Editing a helical minibinder against a tyrosine recombinase

A phenylalanine stood out from one helix of the target, offering an aromatic ring amid small alanines and charged side chains. The target was a tyrosine-type recombinase/integrase from Enterobacterales, possibly a single domain of it, and the binder was a 78-residue miniprotein that met it with two helices. Every structure and every effect on binding described here came from computation, with nothing measured.

Target sequence: MGNAMVALKTAGEVKAVSAELAKNKKTNLFRCLWAMQFESALRFGDAVKLTWVQFAEGKTHLSIKQEKTGKLHKVAITPAMRFIVQARREEAADRPCFGEYIFSLSDLRSKGQPVSHNAVLTEYGKCGRRAGFQDVGSHTPRKS

Starting binder: QEGEEESRRKLRKEISIGLRAQFVVSALREFISAVREFIRAKRSGEESEEEEERHRERIKRKLEIFLSGLKILAELIQ

Computed backbone of the complex, before any changes:
Amino acid sequence: MGNAMVALKTAGEVKAVSAELAKNKKTNLFRCLWAMQFESALRFGDAVKLTWVQFAEGKTHLSIKQEKTGKLHKVAITPAMRFIVQARREEAADRPCFGEYIFSLSDLRSKGQPVSHNAVLTEYGKCGRRAGFQDVGSHTPRKS
Amino acid sequence: QEGEEESRRKLRKEISIGLRAQFVVSALREFISAVREFIRAKRSGEESEEEEERHRERIKRKLEIFLSGLKILAELIQ
């Protein structure tokens, strides 16, 4: 029982959670955010606020101003990150409230705002338990 | 020894490969779904030329995404 509380430690475990997140028929947002956190190593608060403009053609780095410290951090944009953003664009572009944020549900209720921390924690936790893991949360991708 | 740091670097690479592979499989499924929808629409015979062109453009985009993802995955695993 105690060992079931351990955070994810293998590629197989990360993939299993990703596979459960992929079953969401209404949005690929959570699966894409999961992957972006691993690819970028950004904190949830920074990753969830990524914008389309930050990934404009020709950009080679993200300049992220950390919410708590105000310090500027540069993160190299990889082809994998651009692929994730493209997958988000395919979904979000057809929604009624397409806005500035990549990780918005872009529906009428969200009004283009980023998905909430609680929504992410709920979905990651649910899919984590479906994959057989406890304590999957929004920090898990970055800590790996 | 630095075995633990080597293991972590290898783990991060395995995670990246695995997640990218899952995205490629999903892109393939979306392409197949777009083709099936096009065939279904053609069988109905009730869609306009403009609607048929939208189906063709959707299929082309899904194929390009799948092929791009496959290229990126292949380059990563060498």

That phenylalanine was target Phe83, approached by Phe23 from the binder's first helix and by Ile65 and Ile72 from its second. Each step applied one or more edits to the best binder so far, called the parent sequence, and was judged against it.

The first step was p.Ile15Met, and predicted engagement of the target waned sharply. In the binder's first helix, Ile15 had rested against target Ala11, Val14 and Phe38. The methionine variant could not be placed reliably, so its contacts were unknown. A longer, more flexible side chain may have suited this nonpolar patch less well than compact isoleucine. The edit was dropped.

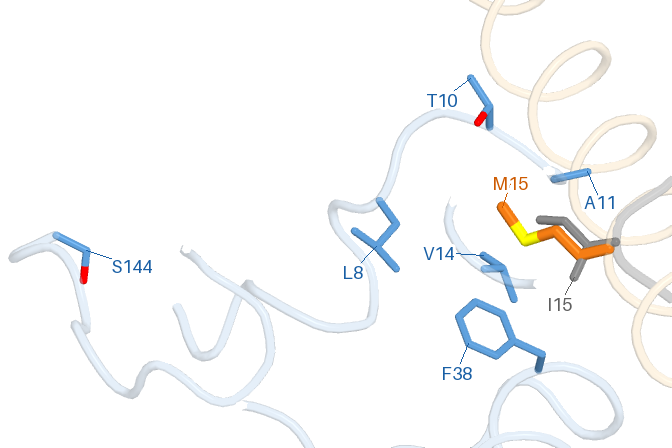
Binder edit p.Ile15Met near target Ala11, Val14 and Phe38, with the old side chain in gray, the new one in orange and target residues in blue. Here and below, any dashes link polar atoms that lie close in one sampled model; the text goes by what most predictions agree on, which may be fewer bonds.

For the p.Ile65Leu variant, the predicted strength of binding grew greatly. Isoleucine had touched target Phe83, Gln86 and Glu90, and leucine kept these while adding Ala87. Nearby, binder Arg58 and Arg61 formed salt bridges with target Asp94, and Arg61 met Ala93. Leucine branches farther from the backbone and favors helices, which perhaps let the second helix settle more closely. This variant became the parent sequence.

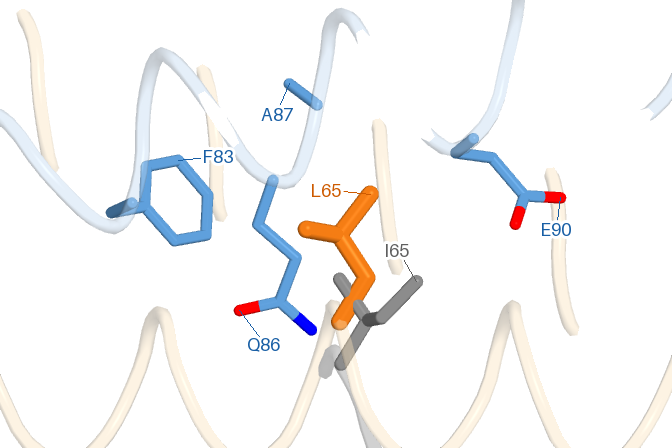
Binder edit p.Ile65Leu beside target Phe83, Gln86, Ala87 and Glu90.

Next came p.Ile72Thr, and the computed result was parity with the parent sequence. The smaller, more polar threonine kept target Pro79 but lost Phe83, which binder Arg20 now touched. A large hydrophobic group seemed dispensable at this end of the second helix. The edit was not retained.

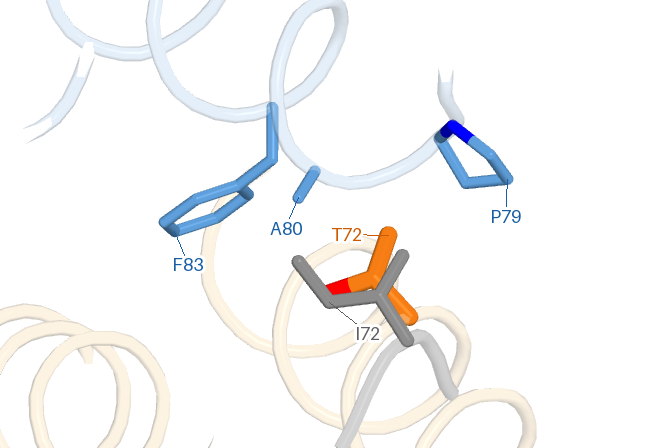
Binder edit p.Ile72Thr near target Pro79, Ala80 and Phe83.

Together, p.Ser26Asn and p.Ser68Asp left a much weaker predicted binder. Binder Ser26 had hydrogen-bonded to target Arg31, and Ser68 to target Gln86. Asn26 merely leaned on Arg31, while Asp68 only grazed Phe83 and Gln86. The salt bridge from binder Arg58 also went, although Glu30 gained one with target Arg31. Small hydroxyl groups may have fitted these spots better, but the loss could not be assigned to either edit. Both were discarded.

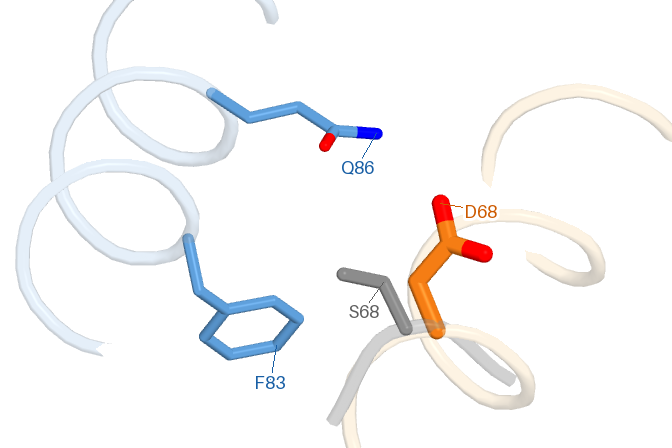
Binder edit p.Ser68Asp near target Phe83 and Gln86.

The modelled binding outcome for p.Ile15Asn, set against the parent sequence, was a large loss. Asparagine still touched target Ala11, Val14 and Phe38, and even hydrogen-bonded to the Ala11 backbone, but binder Glu14, Arg61 and Leu65 each gave up some packing. A polar amide pays to shed water against a nonpolar surface, and the new bond probably did not repay that cost. Ile15 stayed.

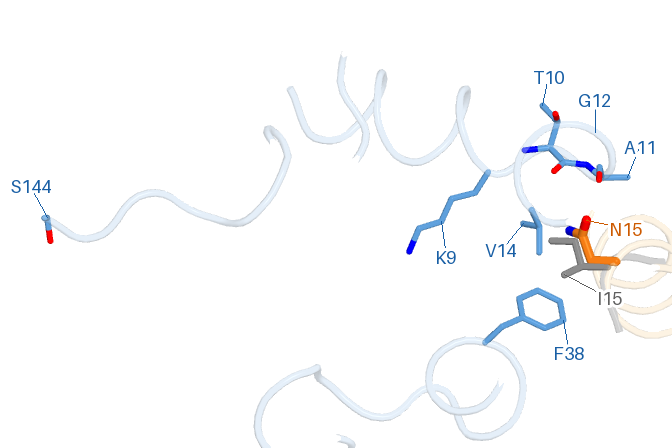
Binder edit p.Ile15Asn near target Ala11, Val14 and Phe38.

With p.Glu64Leu, p.Leu65Pro and p.Gly69Glu combined, predicted engagement fell steeply. Binder position 64 went from brushing target Gln86 to having no lasting partner. Pro65 kept only Phe83 from leucine's patch, and Glu69 pressed on the ring that glycine had hardly reached. Proline lacks the backbone hydrogen that a helix needs, making it a plausible but unproven culprit. None of the edits was kept.

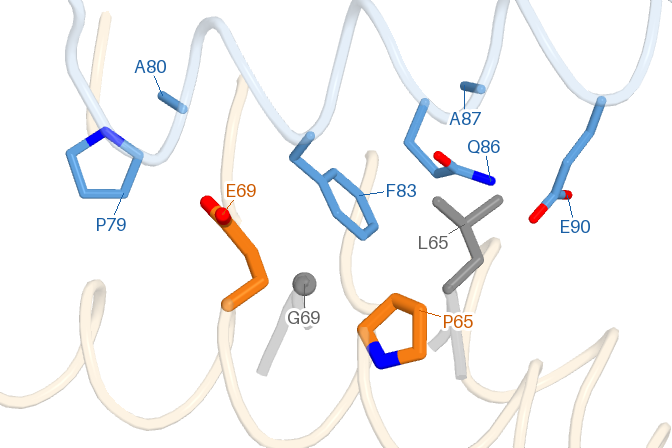
Binder edits p.Leu65Pro and p.Gly69Glu near target Phe83, Gln86, Ala87 and Glu90.

For p.Glu75Ile, the expected strength of binding held about level. Binder Glu75 had only skimmed target Pro79, and isoleucine found no stable contact. Added hydrophobicity apparently offered little without a surface to cover, and the parent sequence stood.

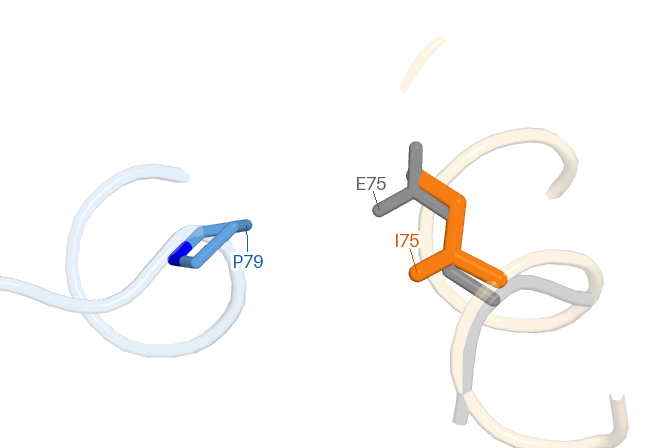
Binder edit p.Glu75Ile near target Pro79.

The following step paired p.Arg12Phe with p.Arg58Asn, and the prediction was a loss relative to the parent sequence. Binder Arg12 had lightly touched target Ala41 and Ser144, whereas phenylalanine settled on nothing. Asn58 could not maintain the salt bridge to target Asp94, and binder Ser68 lost its bond to Gln86. Removing the charge pair may have contributed, though neither edit was tested alone. Both were set aside.

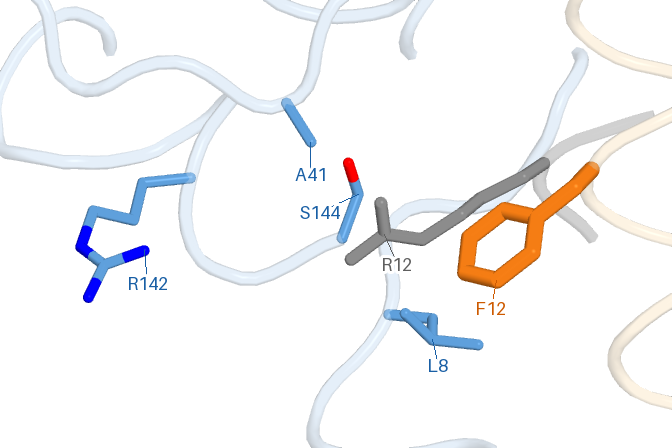
Binder edit p.Arg12Phe near target Leu8, Ala41, Arg142 and Ser144.

The combination of p.Leu11Asp and p.Lys62Arg made a weaker binder in the model. Binder Leu11 had lain against target Thr10, but the short, charged aspartate made no lasting contact. Arg62 preserved lysine's packing and salt bridge with target Glu90. Binder Glu14, Leu19 and Gln22 also lost packing, suggesting that the trouble lay along the first helix. The pair was not carried forward.

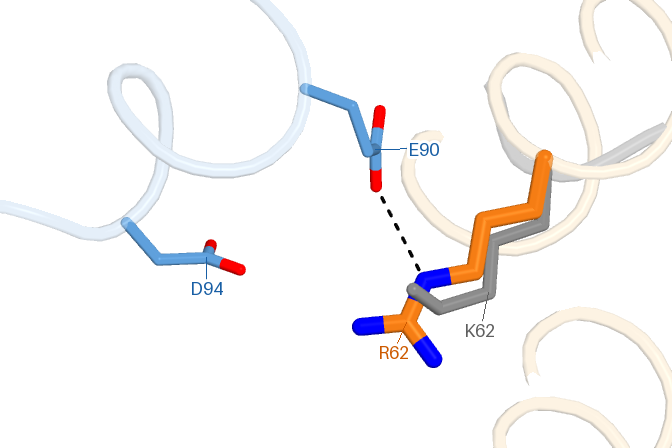
Binder edit p.Lys62Arg near target Glu90 and Asp94.

For p.Phe23Trp with p.Glu64Gln, the computed binding outcome was a heavy loss. Binder Phe23 had nestled among target Arg31, Cys32, Ala35 and Phe83. Tryptophan kept these and reached Ala87, while position 64 still only brushed Gln86. Binder Glu14, Arg61 and Leu65 lost contacts, so the larger ring may have wedged the partners apart. The parent sequence was unchanged.

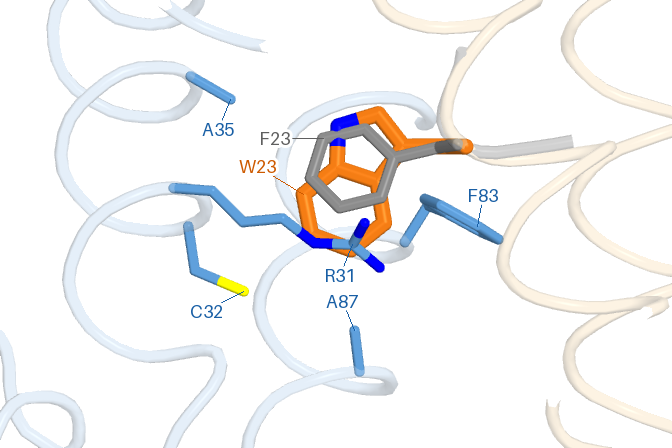
Binder edit p.Phe23Trp among target Arg31, Cys32, Ala35, Phe83 and Ala87.

Predicted engagement by the variant carrying p.Arg12His and p.Arg20Gln intensified. Binder His12 lay against target Phe38, where arginine had only grazed Ala41 and Ser144. Gln20 gave up arginine's salt bridge to target Glu39 and its contact with Ala80, resting on Phe83, and binder Phe23 extended to Ile84. Closer packing around the target's aromatic rings may have outweighed the lost charge pair. Both edits entered the parent sequence, sharing the credit.

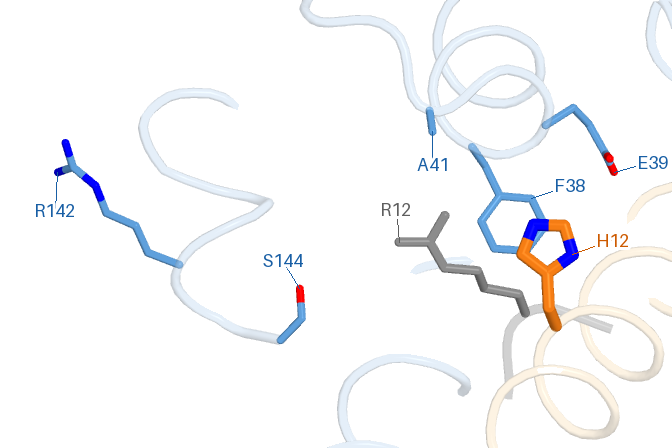
Binder edit p.Arg12His near target Phe38, Glu39 and Ala41.

With p.Gly18Ser and p.Arg43Ala, the modelled strength of binding persisted. Binder Ser18 touched target Lys15 more fully than glycine had, but Leu19 lost its contact with that lysine, possibly an even trade. Position 43 had no regular partner before or after. Neither edit was adopted.

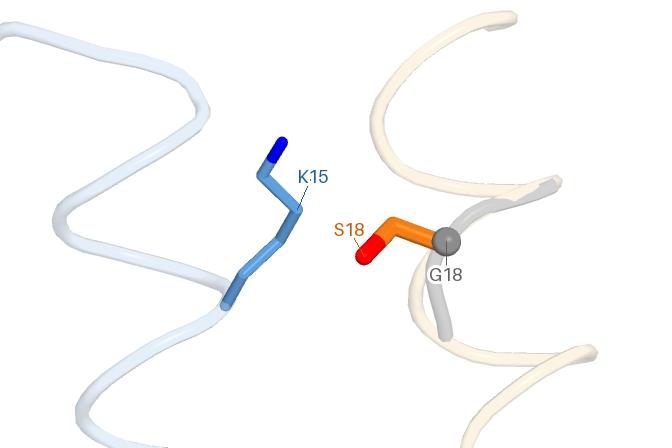
Binder edit p.Gly18Ser beside target Lys15.

Binding was then examined for p.Glu4Ala with p.Leu65Gln, and the prediction was a match for the parent sequence. Binder position 4 stayed clear of the target. Gln65 retained target Phe83, Gln86 and Glu90 but not Ala87, so that contact looked inessential. Like leucine, glutamine favors helices and is unbranched next to the backbone, hinting that shape mattered more here than hydrophobicity. Glu4 and Leu65 remained.

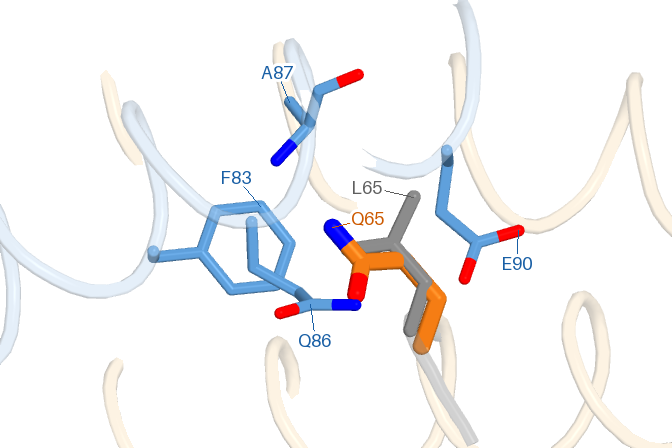
Binder edit p.Leu65Gln beside target Phe83, Gln86, Ala87 and Glu90.

Applied together, p.Leu11Glu, p.Gly18Thr and p.Ile72Thr produced a stronger predicted binder. Binder Glu11 touched target Ala7, as leucine had in the parent sequence. Thr18 packed against target Lys15, and Thr72 this time held both Pro79 and Phe83. Binder His12 gained a hydrogen bond to the Phe38 backbone and a contact with Glu39, and Leu76 reached Ala80, although the Arg58 salt bridge disappeared. Since p.Ile72Thr alone had been neutral earlier, the benefit probably involved the other edits or the combination. All three joined the parent sequence.

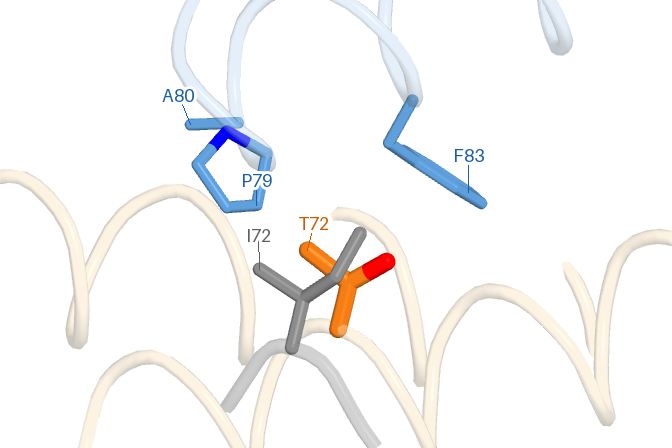
Binder edit p.Ile72Thr with target Pro79, Ala80 and Phe83.

The predicted binding outcome for p.Gln20His with p.Phe23Leu was a loss. Binder His20 sat on target Phe83 as glutamine had. Leu23 kept Arg31 and Phe83 but no longer reached Cys32, Ala35 or Ile84, and binder His12 lost its backbone hydrogen bond. Leucine may have underfilled the space that tryptophan seemed to crowd, though both had been tried alongside another edit. The pair was dropped.

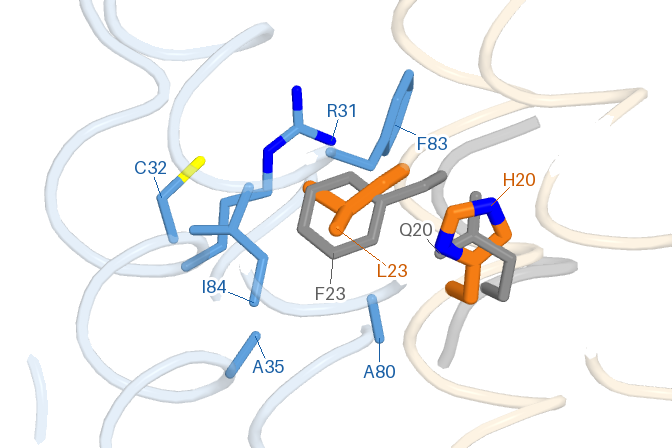
Binder edits p.Phe23Leu and p.Gln20His near target Arg31, Cys32, Ala35, Phe83 and Ile84.

Computed engagement by the p.Glu75Tyr variant was essentially unchanged. Tyrosine reached target Pro79, which glutamate had only skimmed, but binder Leu76 left Ala80 and His12 lost its hydrogen bond. As with isoleucine, a more hydrophobic residue at this edge brought no net benefit, and Glu75 stayed.

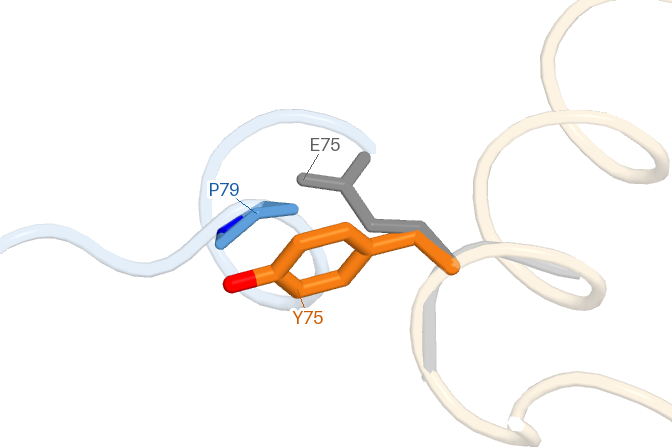
Binder edit p.Glu75Tyr beside target Pro79.

For p.Ile15Val with p.Glu30Gly, the predicted strength of binding stayed much the same. Binder Val15 kept target Ala11, Val14 and Phe38 and added Lys15. Unlike methionine and asparagine, valine shares isoleucine's nonpolar branch next to the backbone, which may explain why it was tolerated. Gly30 removed a negative charge near target Glu90, and the binder's Arg58 salt bridge returned, without an overall gain. Neither edit was kept.

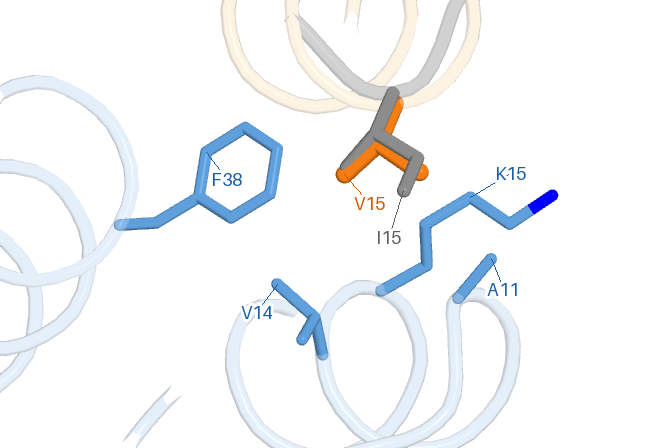
Binder edit p.Ile15Val near target Ala11, Val14, Lys15 and Phe38.

The best design therefore carried p.Leu11Glu, p.Arg12His, p.Gly18Thr, p.Arg20Gln, p.Ile65Leu and p.Ile72Thr. Its interface was modelled with confidence, and it was predicted to bind far better than the starting binder.

Final binder: QEGEEESRRKEHKEISITLQAQFVVSALREFISAVREFIRAKRSGEESEEEEERHRERIKRKLELFLSGLKTLAELIQ

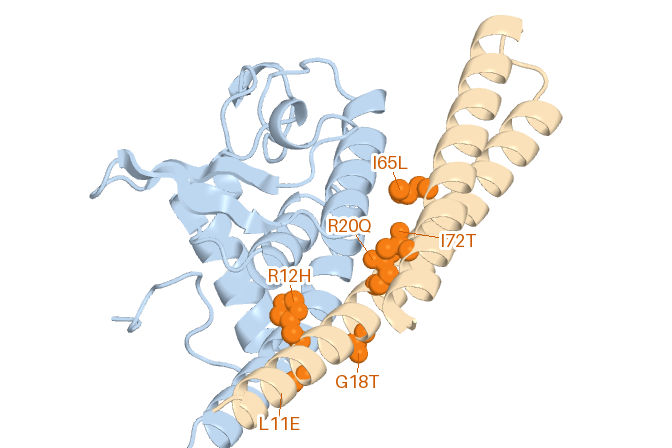
The final complex, with the target in pale blue, the binder in pale orange and side chains that differ from the start as orange spheres.

The predictions favored a binder that covered the target's nonpolar surfaces with closely sized side chains. That meant isoleucine or valine at binder position 15, beside Leu19, over target Val14 and Phe38, and phenylalanine at 23 between target Cys32, Ala35 and Phe83. Position 65 did best with leucine, with glutamine tolerated. Around this core, the favored design used binder His12 against target Phe38, Thr18 against Lys15, and Gln20 and Thr72 against Phe83, although these gains came only in groups. It kept serines at 26 and 68 for hydrogen bonds to target Arg31 and Gln86, and positive charges at 61 and 62 facing target Asp94 and Glu90.

The predictions argued against methionine or asparagine at binder position 15 and, less directly, against resizing Phe23, replacing both serines, placing aspartate at 11 or putting proline in the second helix. Extra hydrophobicity at 75 earned nothing, and an added contact was no promise of better predicted binding when packing elsewhere gave way.